Side-chain changes in a minibinder against a Cronobacter DUF2622 protein

A loop phenylalanine, set between acidic neighbors and a group of other aromatic residues, was the most distinctive feature of the site on the target, a DUF2622 domain-containing protein from Cronobacter. The starting design was a helical minibinder of 83 residues. All structures and outcomes described here were computed, and none was measured.

Target sequence: MFSVRVELRNSETADYTALHEKMKAHGFYQFARFPGSDDFFSLPDAEYVFYNVSGTESVFYVGHLAKNIAQQIRPNPRIVVYEIKDSFQLGLDKF

Starting binder sequence: MTKLEKFIKKHEDQLKKMLGDDYPSDIRYLIEFYKKNAGSVKSPGELAAKLEEDLKSLKYSPELLARKYGFFNMILTAAMESN

In silico complex, binder last:
Amino acid sequence: MFSVRVELRNSETADYTALHEKMKAHGFYQFARFPGSDDFFSLPDAEYVFYNVSGTESVFYVGHLAKNIAQQIRPNPRIVVYEIKDSFQLGLDKF
Amino acid sequence: MTKLEKFIKKHEDQLKKMLGDDYPSDIRYLIEFYKKNAGSVKSPGELAAKLEEDLKSLKYSPELLARKYGFFNMILTAAMESN
Repeated sequence: MFSVRVELRNSETADYTALHEKMKAHGFYQFARFPGSDDFFSLPDAEYVFYNVSGTESVFYVGHLAKNIAQQIRPNPRIVVYEIKDSFQLGLDKF
Repeated sequence: MTKLEKFIKKHEDQLKKMLGDDYPSDIRYLIEFYKKNAGSVKSPGELAAKLEEDLKSLKYSPELLARKYGFFNMILTAAMESN
């Protein structure tokens, strides 16, 4: 499972609406589960999670997939990807 | 009821929000898939591999396949890890 942040350059609000729809269509979700609960929680703005499709995905693959999606909206998106080994949340709302 | 069916009942509102208009057909698929496959796997990862094979046979477009696999794997994993 990966944490992905995407920031568009020179963007408008409608650009982020389009981004979220395209990201969701490719398996990047704005909600997640955390240890200790069966519920789904809404992630902070600009944060996505990506679940492995084949189990062999890398941060490089996930990052390029996210870039390929985001650059359809605005050029040169700012992207960071972390592979999640453990997670914790405080204060998130249930999805 | 299977473990998946219990999970779906407990989280109905969240799953409806997640799946939208596809909720009835997607839940029906997941229940049948789980009944067929869950008894032969020892982990969410093994079940996810069977899901990928099954979905590839359904001739979805690449975009729809990725979307369905992502949602379904997340739901099945959550159900298997639930109490």

That phenylalanine, target Phe40, lay against binder Phe7, Gln14, Met18 and Met74. Binder helix 5 also covered target Tyr29, Phe31 and Tyr51, while its Glu81 formed a salt bridge with target Arg33. Every change was made in the binder, and each variant was compared with its parent, the best design up to that point.

The variant p.Glu52Trp + p.Tyr69Phe + p.Met74Phe scored below the parent. Binder Met74 had rested among target Tyr29, Phe31, Phe40 and Tyr51, binder Tyr69 had covered target Asn52 and Val53, and binder Glu52 had been peripheral. A rigid ring may fit the aromatic cluster less well than flexible methionine, but the variant could not be placed reliably on the target.

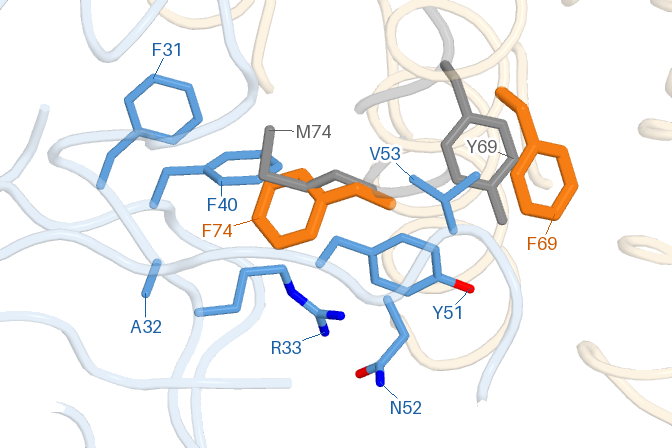
Binder p.Met74Phe and p.Tyr69Phe, with old side chains in gray and new ones in orange, beside target Phe31, Phe40, Tyr51 and Val53 in blue. Throughout, dashed lines are the polar contacts of just the one model drawn; some don't hold up in repeat predictions, and the text doesn't count them.

The change p.Arg67Ser was superior by the score and was carried forward. This helix 5 position hydrogen-bonded through its backbone to target Tyr29 both before and after, so the contact did not explain the gain. A small, neutral side chain may sit more easily than arginine near the positive charge of target Lys24.

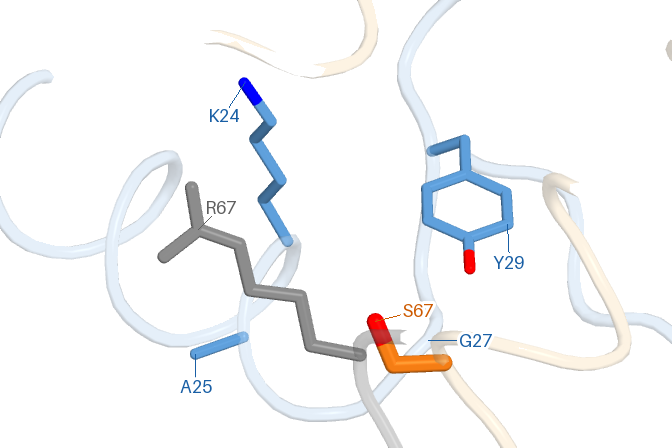
Binder p.Arg67Ser near target Lys24, Ala25, Gly27 and Tyr29.

With p.His11Arg + p.Glu63Ser + p.Thr77Val, the design was inferior by the score. In the parent, binder His11 hydrogen-bonded from a loop to target Asp39, binder Glu63 leaned on target His26, and binder Thr77 grazed target Arg33. No dependable model of the new complex emerged to show the cause.

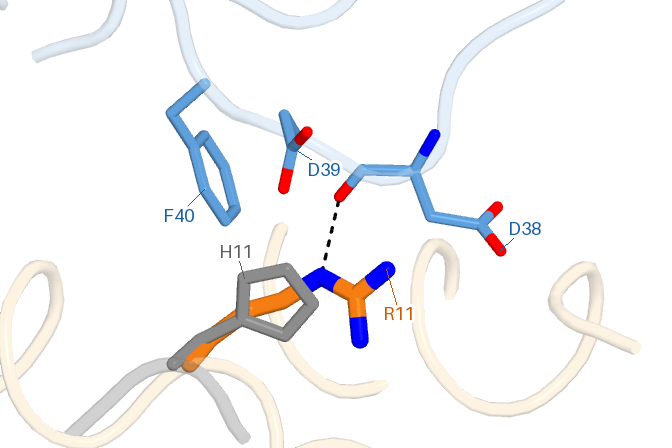
Binder p.His11Arg beside target Asp38, Asp39 and Phe40.

On its own, p.Glu63Leu scored below the parent. Leucine still lay against target His26, and the binder gained contacts with target Phe95. However, binder Met74 lost target Tyr29 and Phe31, and binder Phe71 lost target Lys24, suggesting that helix 5 sat less well on the aromatic surface.

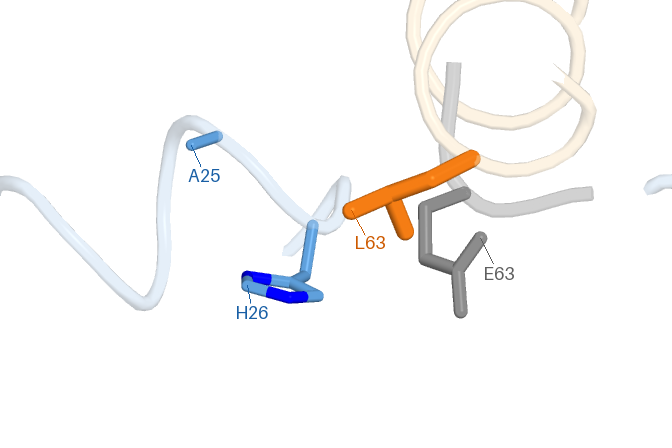
Binder p.Glu63Leu with target Ala25 and His26.

The combination p.Glu52Tyr + p.Leu65Met + p.Ser67Asp + p.Ala78Arg scored far below the parent. The original residues had met target Ser54, Val53, Tyr29 and Arg33, respectively. Replacing a small alanine with arginine beside target Arg33 could bring crowding and charge repulsion, although the variant's placement was uncertain and no change was isolated.

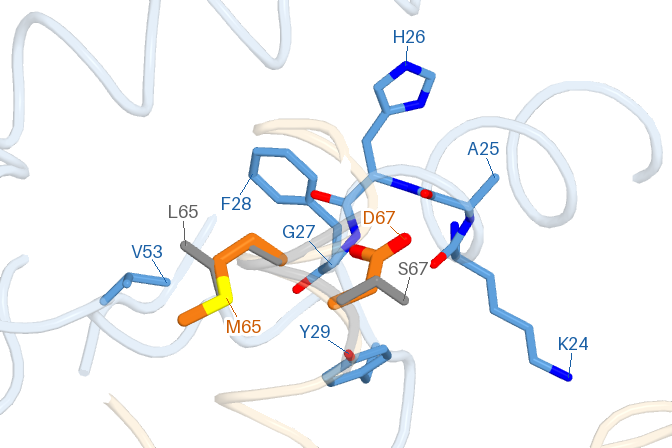
Binder p.Ser67Asp and p.Leu65Met, laid onto the parent's pose, near target Lys24, Tyr29 and Val53.

Next, p.His11Phe + p.Lys17Arg + p.Met18Leu + p.Ser67Val was far inferior by the score. The complex could not be modelled with confidence. Phenylalanine cannot offer target Asp39 a side-chain hydrogen bond as histidine can, and valine is a poor helix former. Either might have mattered, as might altering binder Met18, which had lain against target Phe31 and Phe40.

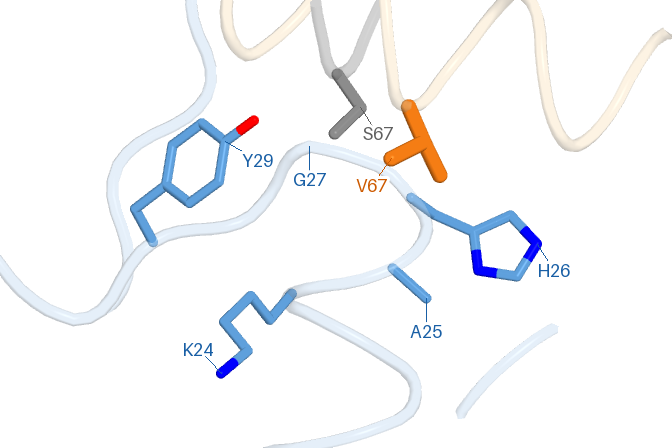
Binder p.Ser67Val beside target Lys24, Ala25, His26 and Tyr29.

The variant p.Glu52Lys + p.Met74Tyr + p.Asn83His scored about level with the parent and was not kept. Binder Tyr74 hydrogen-bonded to the backbone of target Arg33 and retained target Phe40 and Tyr51, but gave up Tyr29 and Phe31. The backbone of binder His83 bonded to target Asp38, while binder position 52 lost its bond to target Ser54. Gains and losses may have cancelled.

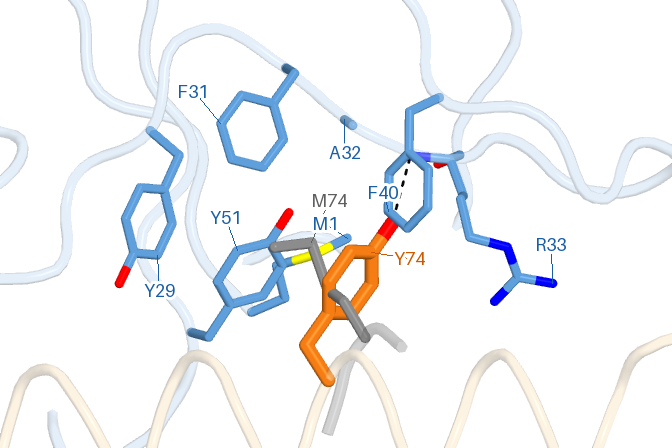
Binder p.Met74Tyr among target Tyr29, Phe31, Arg33, Phe40 and Tyr51.

Taken alone, p.Glu63Ser left the score essentially unchanged, and the parent stayed. The shorter side chain only brushed target Ala25 and His26, and binder Leu65 lost its contact with target Val53. The packing of glutamate against target His26 therefore seemed dispensable.

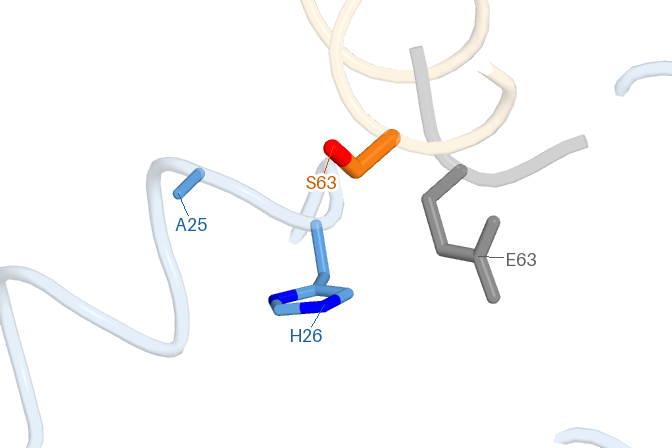
Binder p.Glu63Ser next to target Ala25 and His26.

A design carrying p.Met18Trp + p.Glu52Lys + p.Phe71Tyr + p.Met74His scored far below the parent. Binder Met18, Phe71 and Met74 had all converged on target Phe31 and nearby rings. Added bulk and polarity probably disturbed this hydrophobic center, though no trustworthy arrangement was obtained to confirm it.

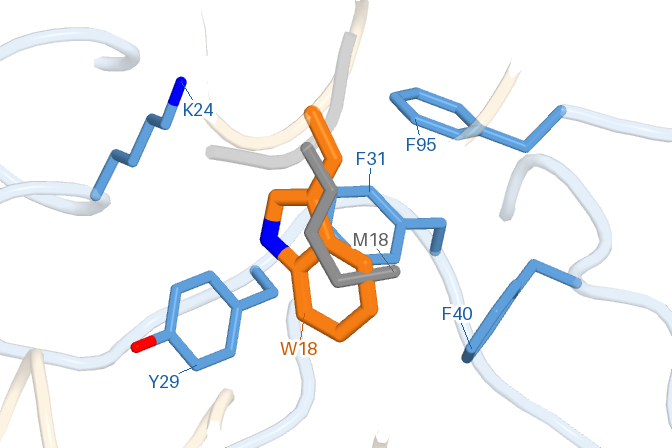
Binder p.Met18Trp with target Tyr29, Phe31, Phe40 and Phe95.

The set p.His11Arg + p.Phe71Arg + p.Asn73Arg scored above the parent and was carried forward. Binder Arg11 formed a salt bridge with target Asp39 and a hydrogen bond to the backbone of target Asp38, although binder Lys10 lost its salt bridge there. Binder Arg71 still lay on target Tyr29 and Phe31, and binder Arg73 reached target Tyr51, where asparagine had made no lasting contact. Arginine suits both acidic loops and aromatic faces, so any of these changes could have contributed.

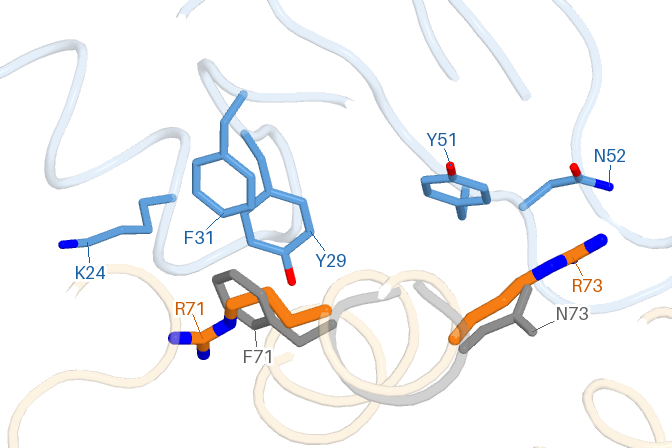
Binder p.Phe71Arg and p.Asn73Arg near target Tyr29, Phe31 and Tyr51.

Against this parent, p.Arg11Asn + p.Ser67Lys + p.Tyr69Phe + p.Arg73Ala was far inferior by the score. Binder Asn11 scarcely reached target Asp38 and Asp39, and binder Arg71 lost target Phe31. Binder Phe69 and Ala73 preserved their packing partners, while binder Lys67 kept the backbone bond to target Tyr29. The lost salt bridge at position 11 and the return of a long cation at 67 were plausible causes, even though binder Lys10 paired with target Asp38 again.

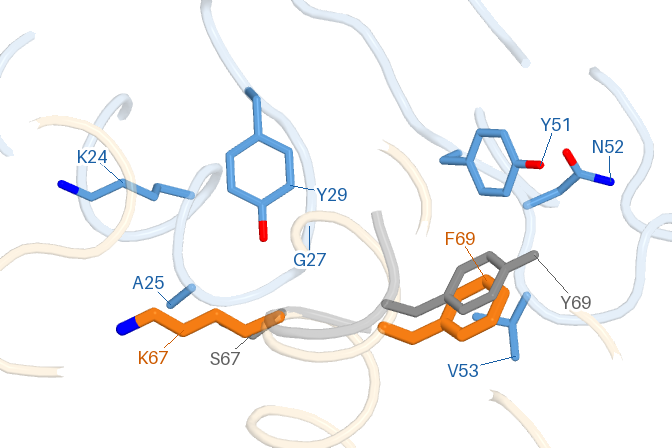
Binder p.Ser67Lys and p.Tyr69Phe beside target Lys24, Tyr29, Tyr51 and Val53.

The variant p.Glu12Pro + p.Glu63Ser + p.Phe72His + p.Thr77Val proved superior by the score and became the parent. Binder Ser63 rested on target His26, but positions 12 and 72 had no stable target contact, and binder Val77 only skimmed target Arg33. The benefit may have been indirect: binder Glu52 gained a hydrogen bond to target Ser54, and binder Ala66 and Tyr69 reached target Phe50 and Asn52, respectively. Binder Arg11, Ser63 and Val77 had earlier scored below their parent as a set, so their effect apparently depended on the surrounding sequence.

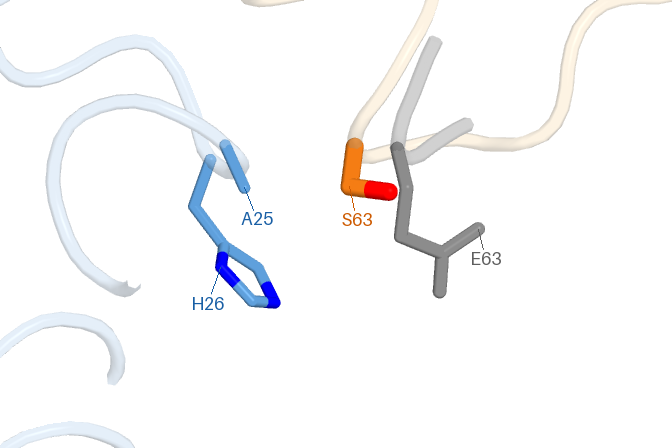
Binder p.Glu63Ser shown with target Ala25 and His26.

Introducing p.Phe7Glu + p.Arg11Met + p.Leu65Tyr + p.Asn83Ser put the score far below the parent's. Binder Phe7, in helix 1, had covered target Asp38 and Phe40, and binder Arg11 had paired with target Asp39. Adding an acid and removing a cation beside this acidic loop was probably unfavorable, but the new geometry remained unresolved.

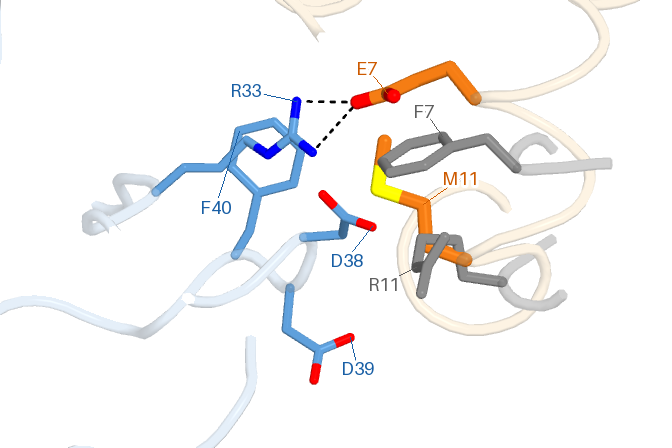
Binder p.Phe7Glu and p.Arg11Met near target Arg33, Asp38, Asp39 and Phe40.

The changes p.Gln14Phe + p.Glu52Asp + p.Arg73Lys were together far inferior by the score. Binder Gln14 had hydrogen-bonded to the backbone of target Phe40, which a phenylalanine side chain cannot do. Aspartate may also have been too short to reach from helix 4 to target Ser54. Without a reliable complex, both explanations stayed tentative.

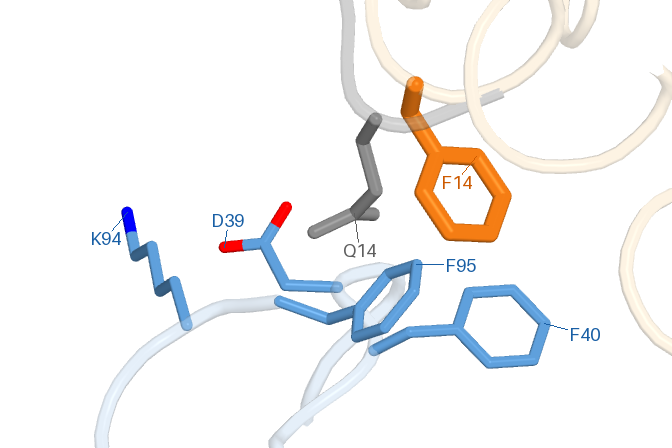
Binder p.Gln14Phe among target Asp39, Phe40, Lys94 and Phe95.

The variant p.Lys17Gly + p.Arg73Pro + p.Val77Ala + p.Ala78Ser scored far below the parent. Binder Gly17 and Pro73 kept only faint contact with target Phe95 and Tyr51, respectively. Binder Ser78 gained a hydrogen bond to target Arg33, but binder Glu52 lost its bonds to target Ser54. Besides removing packing, glycine and proline may have destabilized helices 2 and 5.

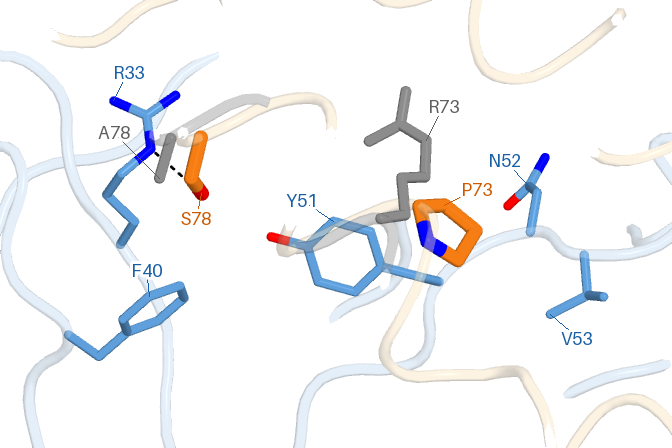
Binder p.Ala78Ser and p.Arg73Pro with target Arg33, Phe40, Tyr51 and Val53.

For p.Met18Trp + p.Ala66Thr + p.Glu81Asn, the result was far inferior by the score. Binder Met18 had fitted among target Phe31, Phe40 and Phe95, binder Ala66 had touched target Phe50, and binder Glu81 had paired with target Arg33. Both variants containing Trp18 lacked a credible placement, hinting at excess bulk, but the lost negative charge could also explain this result.

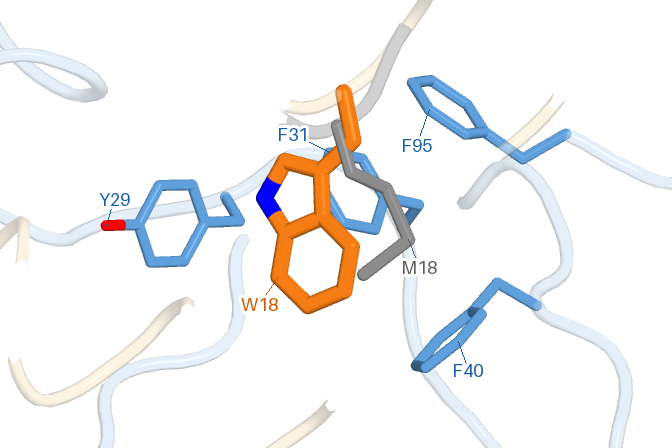
Binder p.Met18Trp beside target Tyr29, Phe31, Phe40 and Phe95.

The combination p.Asp13Lys + p.Leu15Phe + p.Ala66Ser scored above the parent and was adopted. Positions 13 and 15 in helix 2 made no persistent target contact, and binder Ser66 lay against target Phe50 as alanine had. Binder Ser67 gained a hydrogen bond to the backbone of target Lys24, while binder Arg71 regained target Phe31 and lost a hydrogen bond to target Tyr29. A subtle reseating was possible, but the contacts singled out no change.

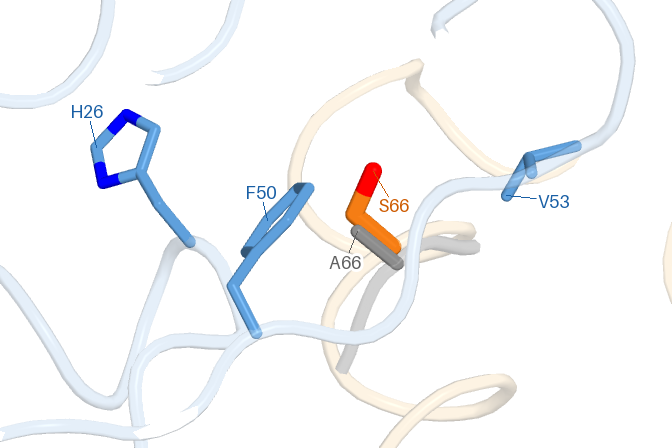
Binder p.Ala66Ser near target His26, Phe50 and Val53.

With p.Phe7Tyr + p.Arg11Val + p.Leu64Ala + p.Ser82Arg, the design scored far below the parent. Target Asp38 gained a backbone hydrogen bond from binder Tyr7 and salt bridges with binder Arg82 and Lys10. However, binder Val11 hardly reached target Asp39, and binder Arg71 and Ala78 lost target Phe31 and Phe40, respectively. The new polar contacts apparently could not compensate for the lost salt bridge and aromatic packing.

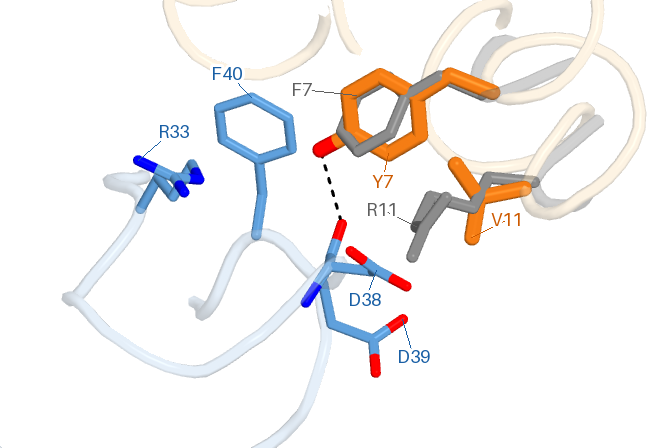
Binder p.Phe7Tyr and p.Arg11Val with target Arg33, Asp38, Asp39 and Phe40.

The best design overall carried p.His11Arg + p.Glu12Pro + p.Asp13Lys + p.Leu15Phe + p.Glu63Ser + p.Ala66Ser + p.Arg67Ser + p.Phe71Arg + p.Phe72His + p.Asn73Arg + p.Thr77Val. It scored far above the starting design, and its interface was predicted with confidence.

Final binder sequence: MTKLEKFIKKRPKQFKKMLGDDYPSDIRYLIEFYKKNAGSVKSPGELAAKLEEDLKSLKYSPSLLSSKYGRHRMILVAAMESN

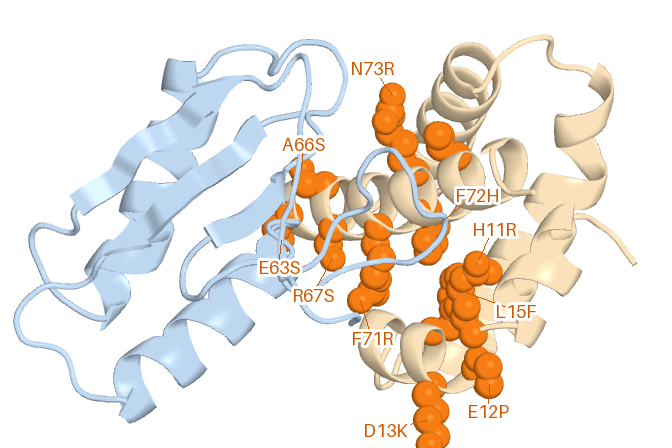
The whole final complex, with the target in pale blue, the binder in pale orange and side chains that differ from the start as orange spheres.

The predictions favored a binder that covered target Tyr29, Phe31, Phe40, Tyr51 and Phe95, using flexible methionines at binder positions 18 and 74, phenylalanine at 7, and arginines at 71 and 73. Around this center, they favored polar side chains with enough reach: binder Arg11 for target Asp39, binder Glu81 for target Arg33, binder Gln14 for the backbone of target Phe40, and binder Glu52 for target Ser54. Small residues suited binder positions 66, 67 and 78, although serine at 67 was the only improvement demonstrated in isolation.

The predictions disfavored leucine at binder position 63, where serine was tolerated. On the less certain evidence of combined changes, they also argued against tryptophan at 18, an acid at 7, loss of the cation at 11, arginine at 78 facing target Arg33, and glycine or proline in place of helical interface residues.